# Side-chain changes in a minibinder against a DUF985 domain-containing protein

The surface that the binder covered on its target, a DUF985 domain-containing protein from Suessiales, combined a patch of phenylalanine and leucine side chains with charged residues and exposed loop backbone. The binder, a helical protein of 66 residues, met this surface with its second and third helices. All structures and binding outcomes described here were computed, and none was measured.

The target sequence, possibly one domain of the protein, was: MEGLLCCAGKWPSRSSDVEKEAQELVRSLQLEPLLPEGGFFRRTHYSDMRTQAPWGESRASNAILYLMLCDDVSKIHRLKMDETWHFYHGSPIVIVEFDASVVGQVRRTRLGPVVEGLCPQYTVGAGTWFGAYPEGGLSLVGCTCGPAFEFEHFELGRRAFLLDAFPDAVDDITRLCAGEEGC

The starting binder was: MKTLEELLEELAEKAKKADPDKAPGILEEYYDEAAPVADSYKELDEFLDKANEIMNEIYKEKKEAQ

The predicted pose of the binder on its target:
Amino acid sequence: MEGLLCCAGKWPSRSSDVEKEAQELVRSLQLEPLLPEGGFFRRTHYSDMRTQAPWGESRASNAILYLMLCDDVSKIHRLKMDETWHFYHGSPIVIVEFDASVVGQVRRTRLGPVVEGLCPQYTVGAGTWFGAYPEGGLSLVGCTCGPAFEFEHFELGRRAFLLDAFPDAVDDITRLCAGEEGC
Amino acid sequence: MKTLEELLEELAEKAKKADPDKAPGILEEYYDEAAPVADSYKELDEFLDKANEIMNEIYKEKKEAQ
Repeated sequence: MEGLLCCAGKWPSRSSDVEKEAQELVRSLQLEPLLPEGGFFRRTHYSDMRTQAPWGESRASNAILYLMLCDDVSKIHRLKMDETWHFYHGSPIVIVEFDASVVGQVRRTRLGPVVEGLCPQYTVGAGTWFGAYPEGGLSLVGCTCGPAFEFEHFELGRRAFLLDAFPDAVDDITRLCAGEEGC
Repeated sequence: MKTLEELLEELAEKAKKADPDKAPGILEEYYDEAAPVADSYKELDEFLDKANEIMNEIYKEKKEAQ
């Protein structure tokens, strides 16, 4: 039961409580592992409606449920379409957008409950390099794309490129970029 | 220890069997596996280029078969 305790030393939640809640959410929402390292998800919508996008005909939209535990990150990537994140439950999620034109070359958005003064919904614009991580034990969100997400429109961030493009953001790149060795 | 070529072969086999919506996760997994094996960031980037090409072709074939 100790395999999911990476956050336990700094946070009040206990591994067994978080693990139990995660298992219940996975069961009740019929989530599947995204990868051994990457949380749980289920696609809930993949539109049969068609639309025209700059790259051609595409499905109009998609939606997923996405459950992230404290060790999970959404690795730095960019998409050809807008992606909206919707906060549902758990700890706040930090969305980190990389933009060379701003101070520090990152923008941070805490996604979380509106009753706690946080933004419950946020759209990452097409073409923006971004990653995300939960602040605590687990976070449940929805992600929607319009036009629909397809793998050919997904670009995983390359560590060397990101370090060159965003030299003031080394710490965030180190934390969030794929190709990092495990803990 | 697996070579970069062995990792590309495994990636292709996994992508052929998986639901297409798992494709980004598969790419992430094998990029992470390749990082300690590659001799440089340039070699790692070349691995990623090859992995993307392989996966885009597999996905294109699955999409056309719908």

Initially, binder Pro24 and Leu27 lay against target Phe151 and Phe154, binder Tyr31 rested on target Leu156, and binder Asp49 formed a salt bridge with target Arg158. Each variant added one script-chosen mutation to the working design, the best sequence up to that point, and was compared with it.

## 1. L27V

Binder Leu27, in helix 2, touched target Phe151, Phe154 and Leu156. With valine in its place, computed binding went down. Val27 reached only Phe151, which suggested that the shorter side chain left this hydrophobic patch underfilled. Leucine was retained.

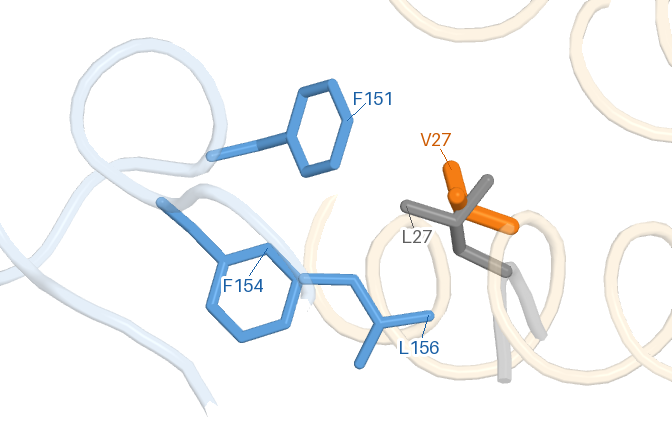
L27V beside target Phe151, Phe154 and Leu156, with the old side chain gray, the new one orange and target residues blue. Throughout, dashed lines are the polar contacts of just the one model drawn; the text counts only contacts that most of the models share.

## 2. E9K

This mutation reversed the charge of binder Glu9, a helix 1 residue without lasting target contact. The variant was about equal by the score and was not kept. Lys9 also stayed clear of the target, probably explaining the indifference, although helix 3 gained some contacts.

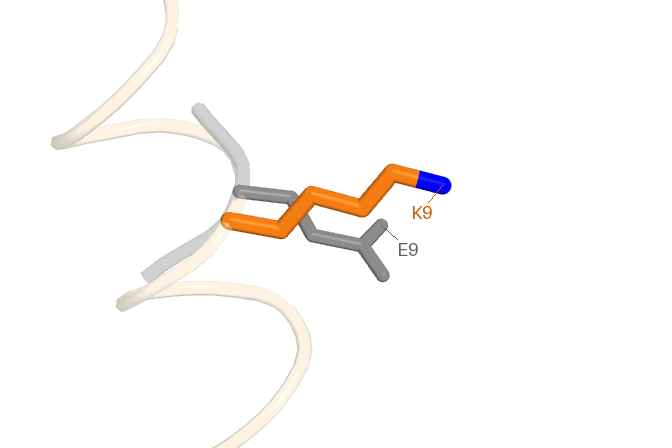
E9K, with no target residue near enough to draw.

## 3. K22F

Binder Lys22, in helix 2, formed a salt bridge with target Glu32 and leaned on target Phe41. Phenylalanine here was predicted to bind better, and K22F entered the working design. Phe22 lay against both residues, so aromatic packing apparently outweighed the lost charge pair.

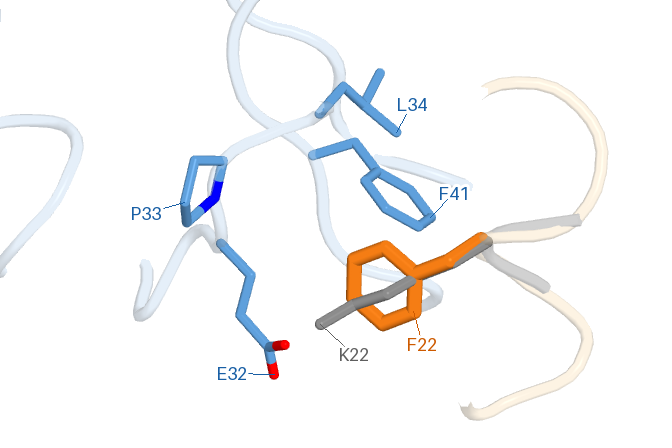
K22F with target Glu32, Pro33, Leu34 and Phe41.

## 4. Y41I

Binder Tyr41, in helix 3, rested on target Ala160. Substituting isoleucine left computed binding essentially unchanged, and tyrosine stayed. Ile41 still touched Ala160, a contact that seemed not to require a ring.

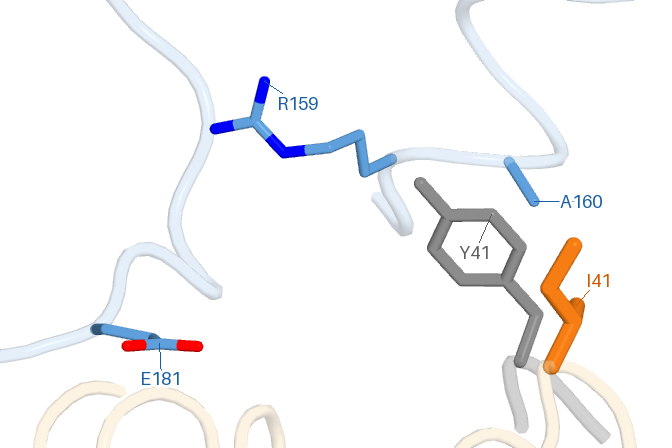
Y41I with target Arg159, Ala160 and Glu181.

## 5. E29D

Binder Glu29, in helix 2, only grazed target Pro36. Shortening it to aspartate was neither favored nor disfavored by the calculation, so glutamate remained. Asp29 settled against Pro36 and preserved the negative charge, perhaps too conservative a change to matter.

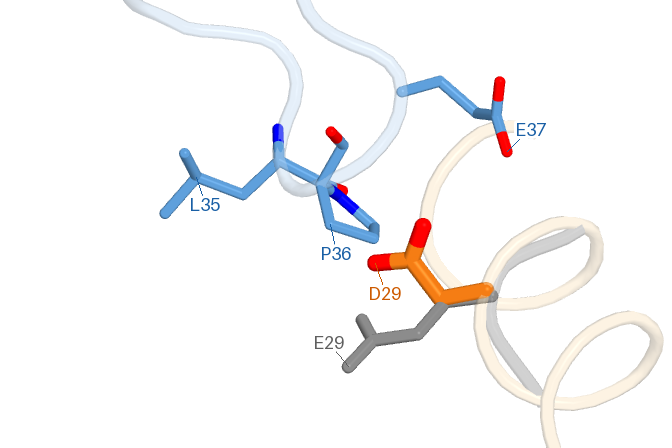
E29D with target Leu35, Pro36 and Glu37.

## 6. N56V

Binder Asn56, in helix 3, lay against target Phe151. The valine variant was predicted to bind about as well and was set aside. Val56 touched both Phe151 and target Glu152, but nonpolar surface beside an acidic residue presumably offered little.

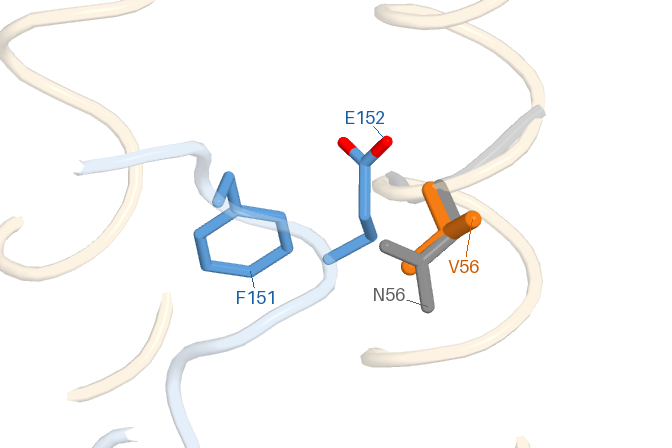
N56V with target Phe151 and Glu152.

## 7. L48F

Binder Leu48, in helix 3, contacted target Arg158. Enlarging it to phenylalanine was computed to be unfavorable, and leucine was kept. Phe48 reached target Leu156 as well as Arg158, so lost contacts did not explain the result; the rigid ring may have fitted awkwardly.

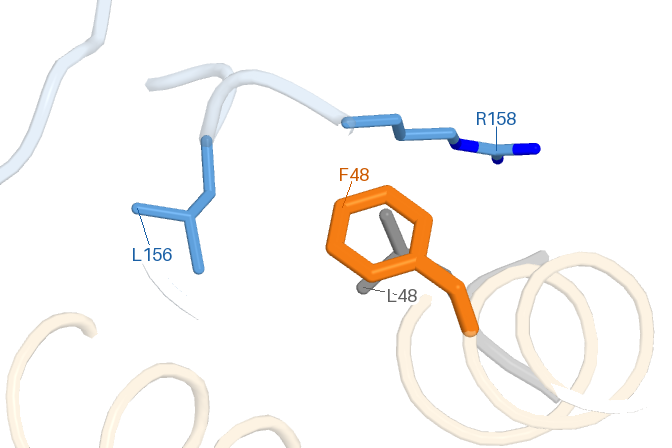
L48F with target Leu156 and Arg158.

## 8. M55V

Binder Met55, in helix 3, sat against target Phe151. The valine variant was inferior by the score and was discarded. Val55 still touched Phe151, but binder Tyr59 no longer did. Long, flexible methionine probably supported closer packing around that ring.

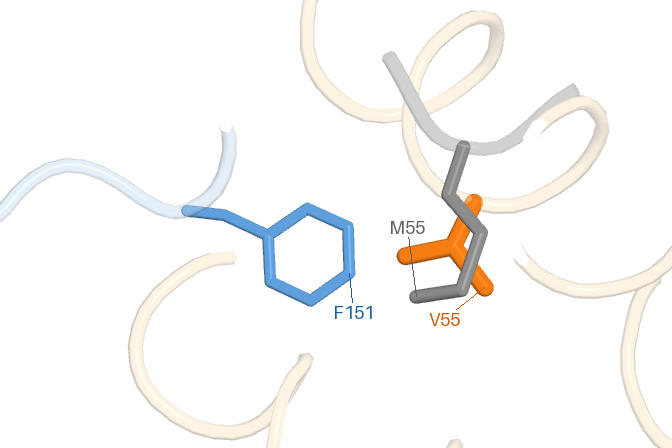
M55V with target Phe151.

## 9. L27R

Arginine replaced binder Leu27, which lay on target Phe151, Phe154 and Leu156. Computed binding went down sharply, and leucine stayed. The variant could not be placed reliably on the target, leaving its contacts unknown. Burying a charge was probably costly; together with L27V, this pointed to a need for both hydrophobicity and reach.

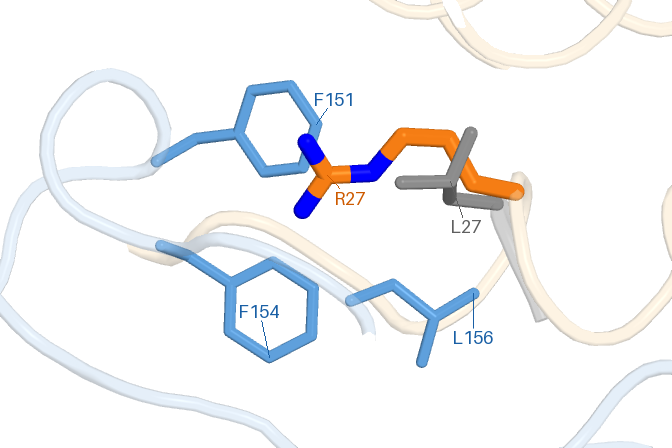
L27R laid onto the earlier design's pose, with target Phe151, Phe154 and Leu156.

## 10. N52Q

Binder Asn52, in helix 3, made only glancing contact with target Phe151 and Arg158. Glutamine was favored by the calculation, and N52Q was carried forward. Gln52 packed against Phe151 and hydrogen-bonded to the backbone of target Phe154. Its extra methylene likely brought the amide within bonding distance.

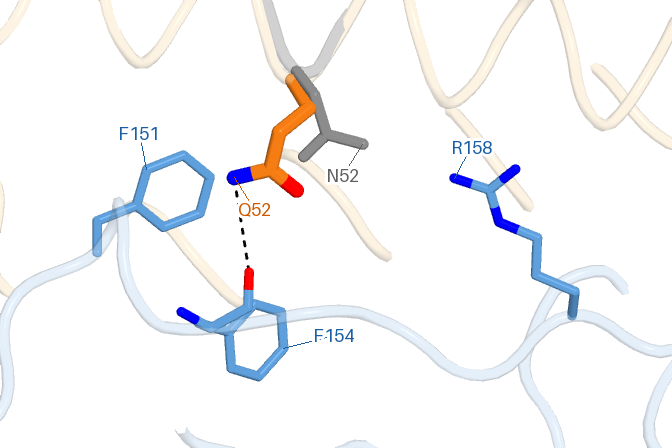
N52Q with target Phe151, Phe154 and Arg158.

## 11. A35E

Binder Ala35, in helix 2, abutted target Gly179. The glutamate variant was predicted to bind worse and was dropped. Glu35 gained a hydrogen bond to the backbone of target Glu180 but approached that residue's negative charge, and repulsion plausibly outweighed the bond.

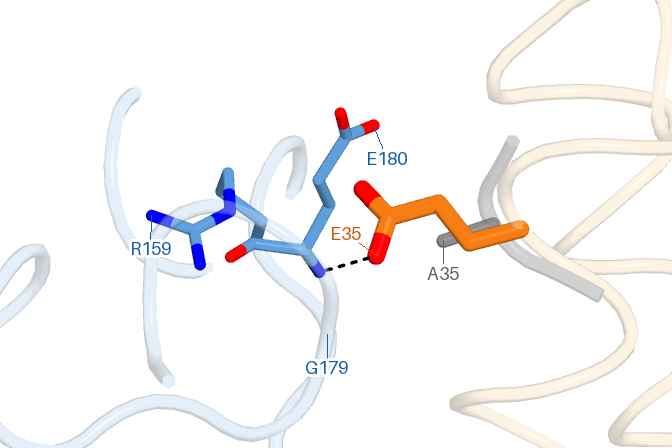
A35E with target Arg159, Gly179 and Glu180.

## 12. E28D

Binder Glu28, in helix 2, lay along target Lys75 and Leu156, near the like charge of target Glu37. The aspartate variant was far inferior by the score, so glutamate remained. Asp28 formed a salt bridge with Lys75 but lost Leu156 and stayed close to Glu37. The missing packing may have mattered, although it hardly explained so large a decline.

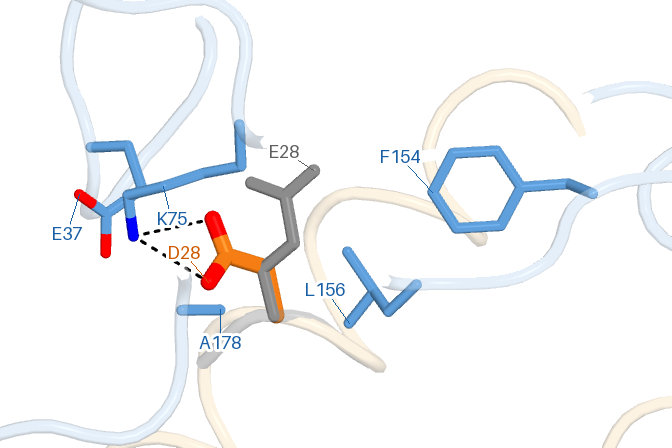
E28D with target Glu37, Lys75, Phe154, Leu156 and Ala178.

## 13. E29S

Binder Glu29 by now rested against target Pro36. Serine was disfavored by the calculation and was not adopted. Ser29 kept that contact, leaving the cause unclear. Since aspartate had been tolerated, the negative charge may have contributed.

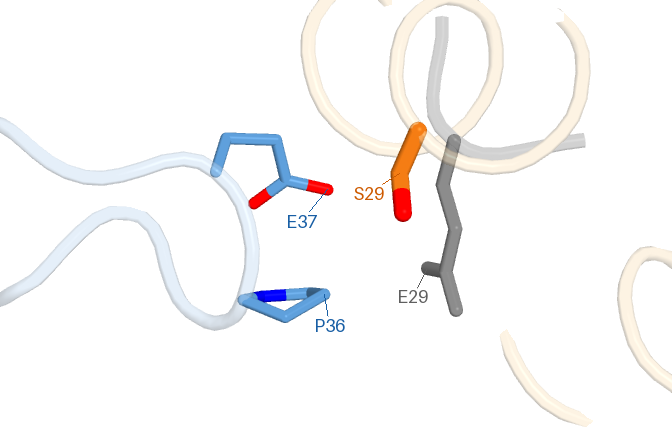
E29S with target Pro36 and Glu37.

## 14. N56K

In the working design, binder Asn56 now touched target Glu152. With lysine there, computed binding went down, and asparagine was retained. Lys56 contacted target Phe151 and Glu152 without forming a salt bridge. Unlike the tolerated valine, it may have placed an unpaired charge beside the aromatic patch.

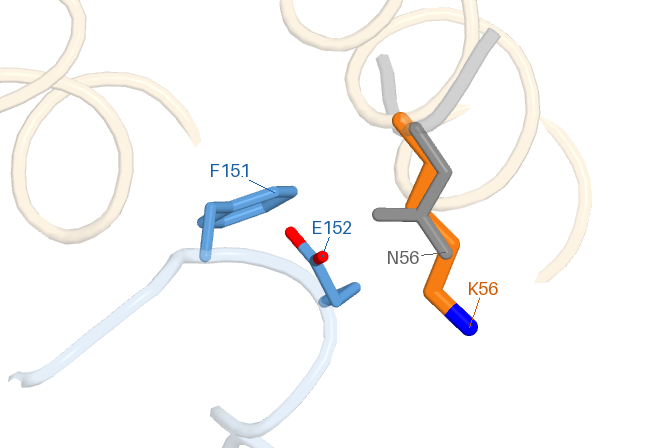
N56K with target Phe151 and Glu152.

## 15. D45F

Binder Asp45, in helix 3, just brushed target Arg158. Phenylalanine was computed to be unfavorable and was not kept. Phe45 reached target Arg158, Ala160 and Phe161, while binder Leu27 lost target Phe154. The added bulk may have eased the binder away from the central patch.

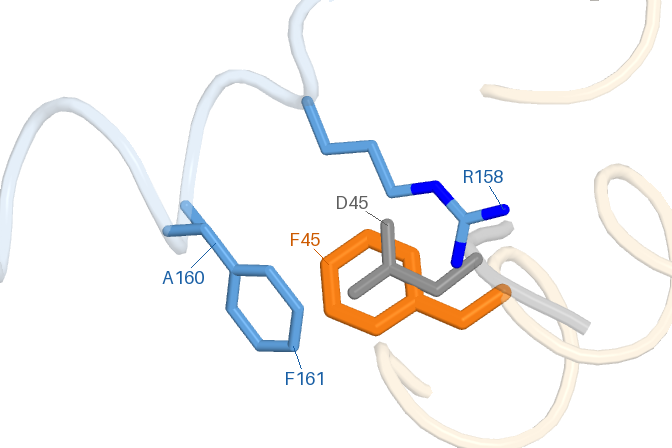
D45F with target Arg158, Ala160 and Phe161.

## 16. A23F

Binder Ala23, in helix 2, touched target Phe151. The phenylalanine variant was superior by the score and became the working design. Phe23 had the same partner, and binder Tyr59 gained packing and a hydrogen bond with target Glu150. Fuller coverage of Phe151, the neighboring adjustment, or both could have been responsible.

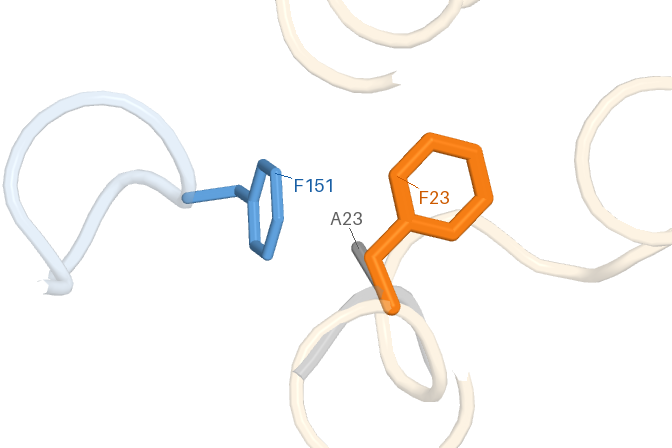
A23F with target Phe151.

## 17. D32L

Binder Asp32, in helix 2, hydrogen-bonded to the backbone of target Gly179. The leucine variant was predicted to bind worse, so aspartate stayed. Leu32 lay against target Gly179 and Glu181, but its side chain could not form that bond, and packing on an acidic loop was probably a poor substitute.

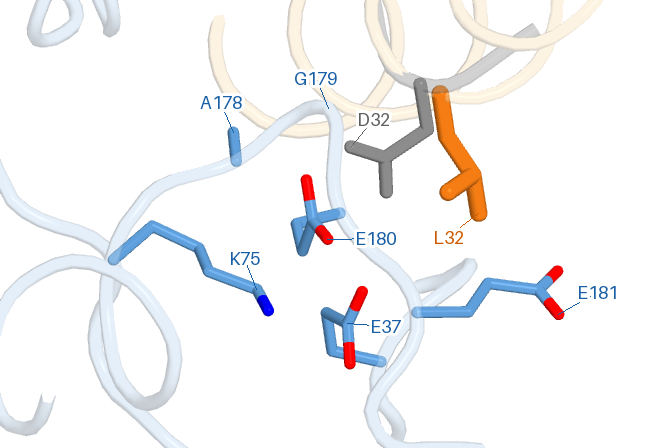
D32L with target Glu37, Lys75 and the loop from Ala178 to Glu181.

## 18. Y41D

Binder Tyr41 contacted target Arg159 and Ala160 at this stage. With aspartate, computed binding stayed about level, and tyrosine was kept. Asp41 touched only Ala160, while binder Tyr31 and Asp32 gained hydrogen bonds to the target backbone. As with Y41I, the ring appeared dispensable.

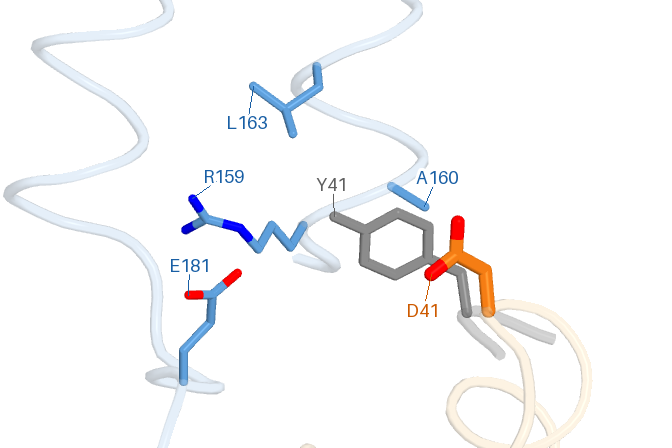
Y41D with target Arg159, Ala160, Leu163 and Glu181.

## The final design and the target's preferences

The best design combined K22F, N52Q and A23F. It was predicted to bind far better than the start, and its interface was modelled with confidence.

Its sequence was: MKTLEELLEELAEKAKKADPDFFPGILEEYYDEAAPVADSYKELDEFLDKAQEIMNEIYKEKKEAQ

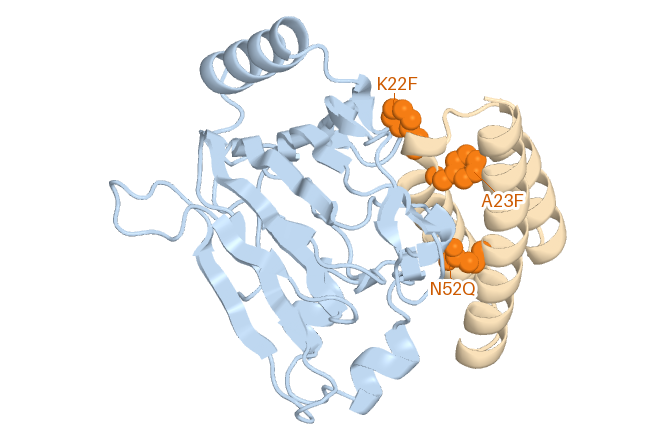
The final complex, with the target pale blue, the binder pale orange and side chains that differ from the start as orange spheres.

The predictions favored hydrophobic coverage of target Phe151, Phe154 and Leu156, with binder Leu27 spanning the patch and binder Phe23 and Met55 against Phe151. They also favored an aromatic residue at binder position 22, beside target Phe41. Around this center, the preferred polar side chains reached the target backbone: binder Gln52 to Phe154, and binder Asp32 to Gly179. Elsewhere on the binder, the calculation preferred the full length of glutamate at 28, an acidic residue at 29, alanine at 35 and leucine at 48, while positions 9 and 41 tolerated the changes tried. Binder Pro24, Tyr31 and Asp49 held their contacts in the final model but were never varied.

The changes most strongly disfavored were a charge at binder position 27 and a shorter acid at 28. The predictions also argued against valine at 27 or 55, rings at 45 or 48, leucine at 32, lysine at 56, and an acid at 35 facing target Glu180. Several of these added contacts yet lowered computed binding, which suggested that suitable length, shape and charge mattered more than touching more of the target.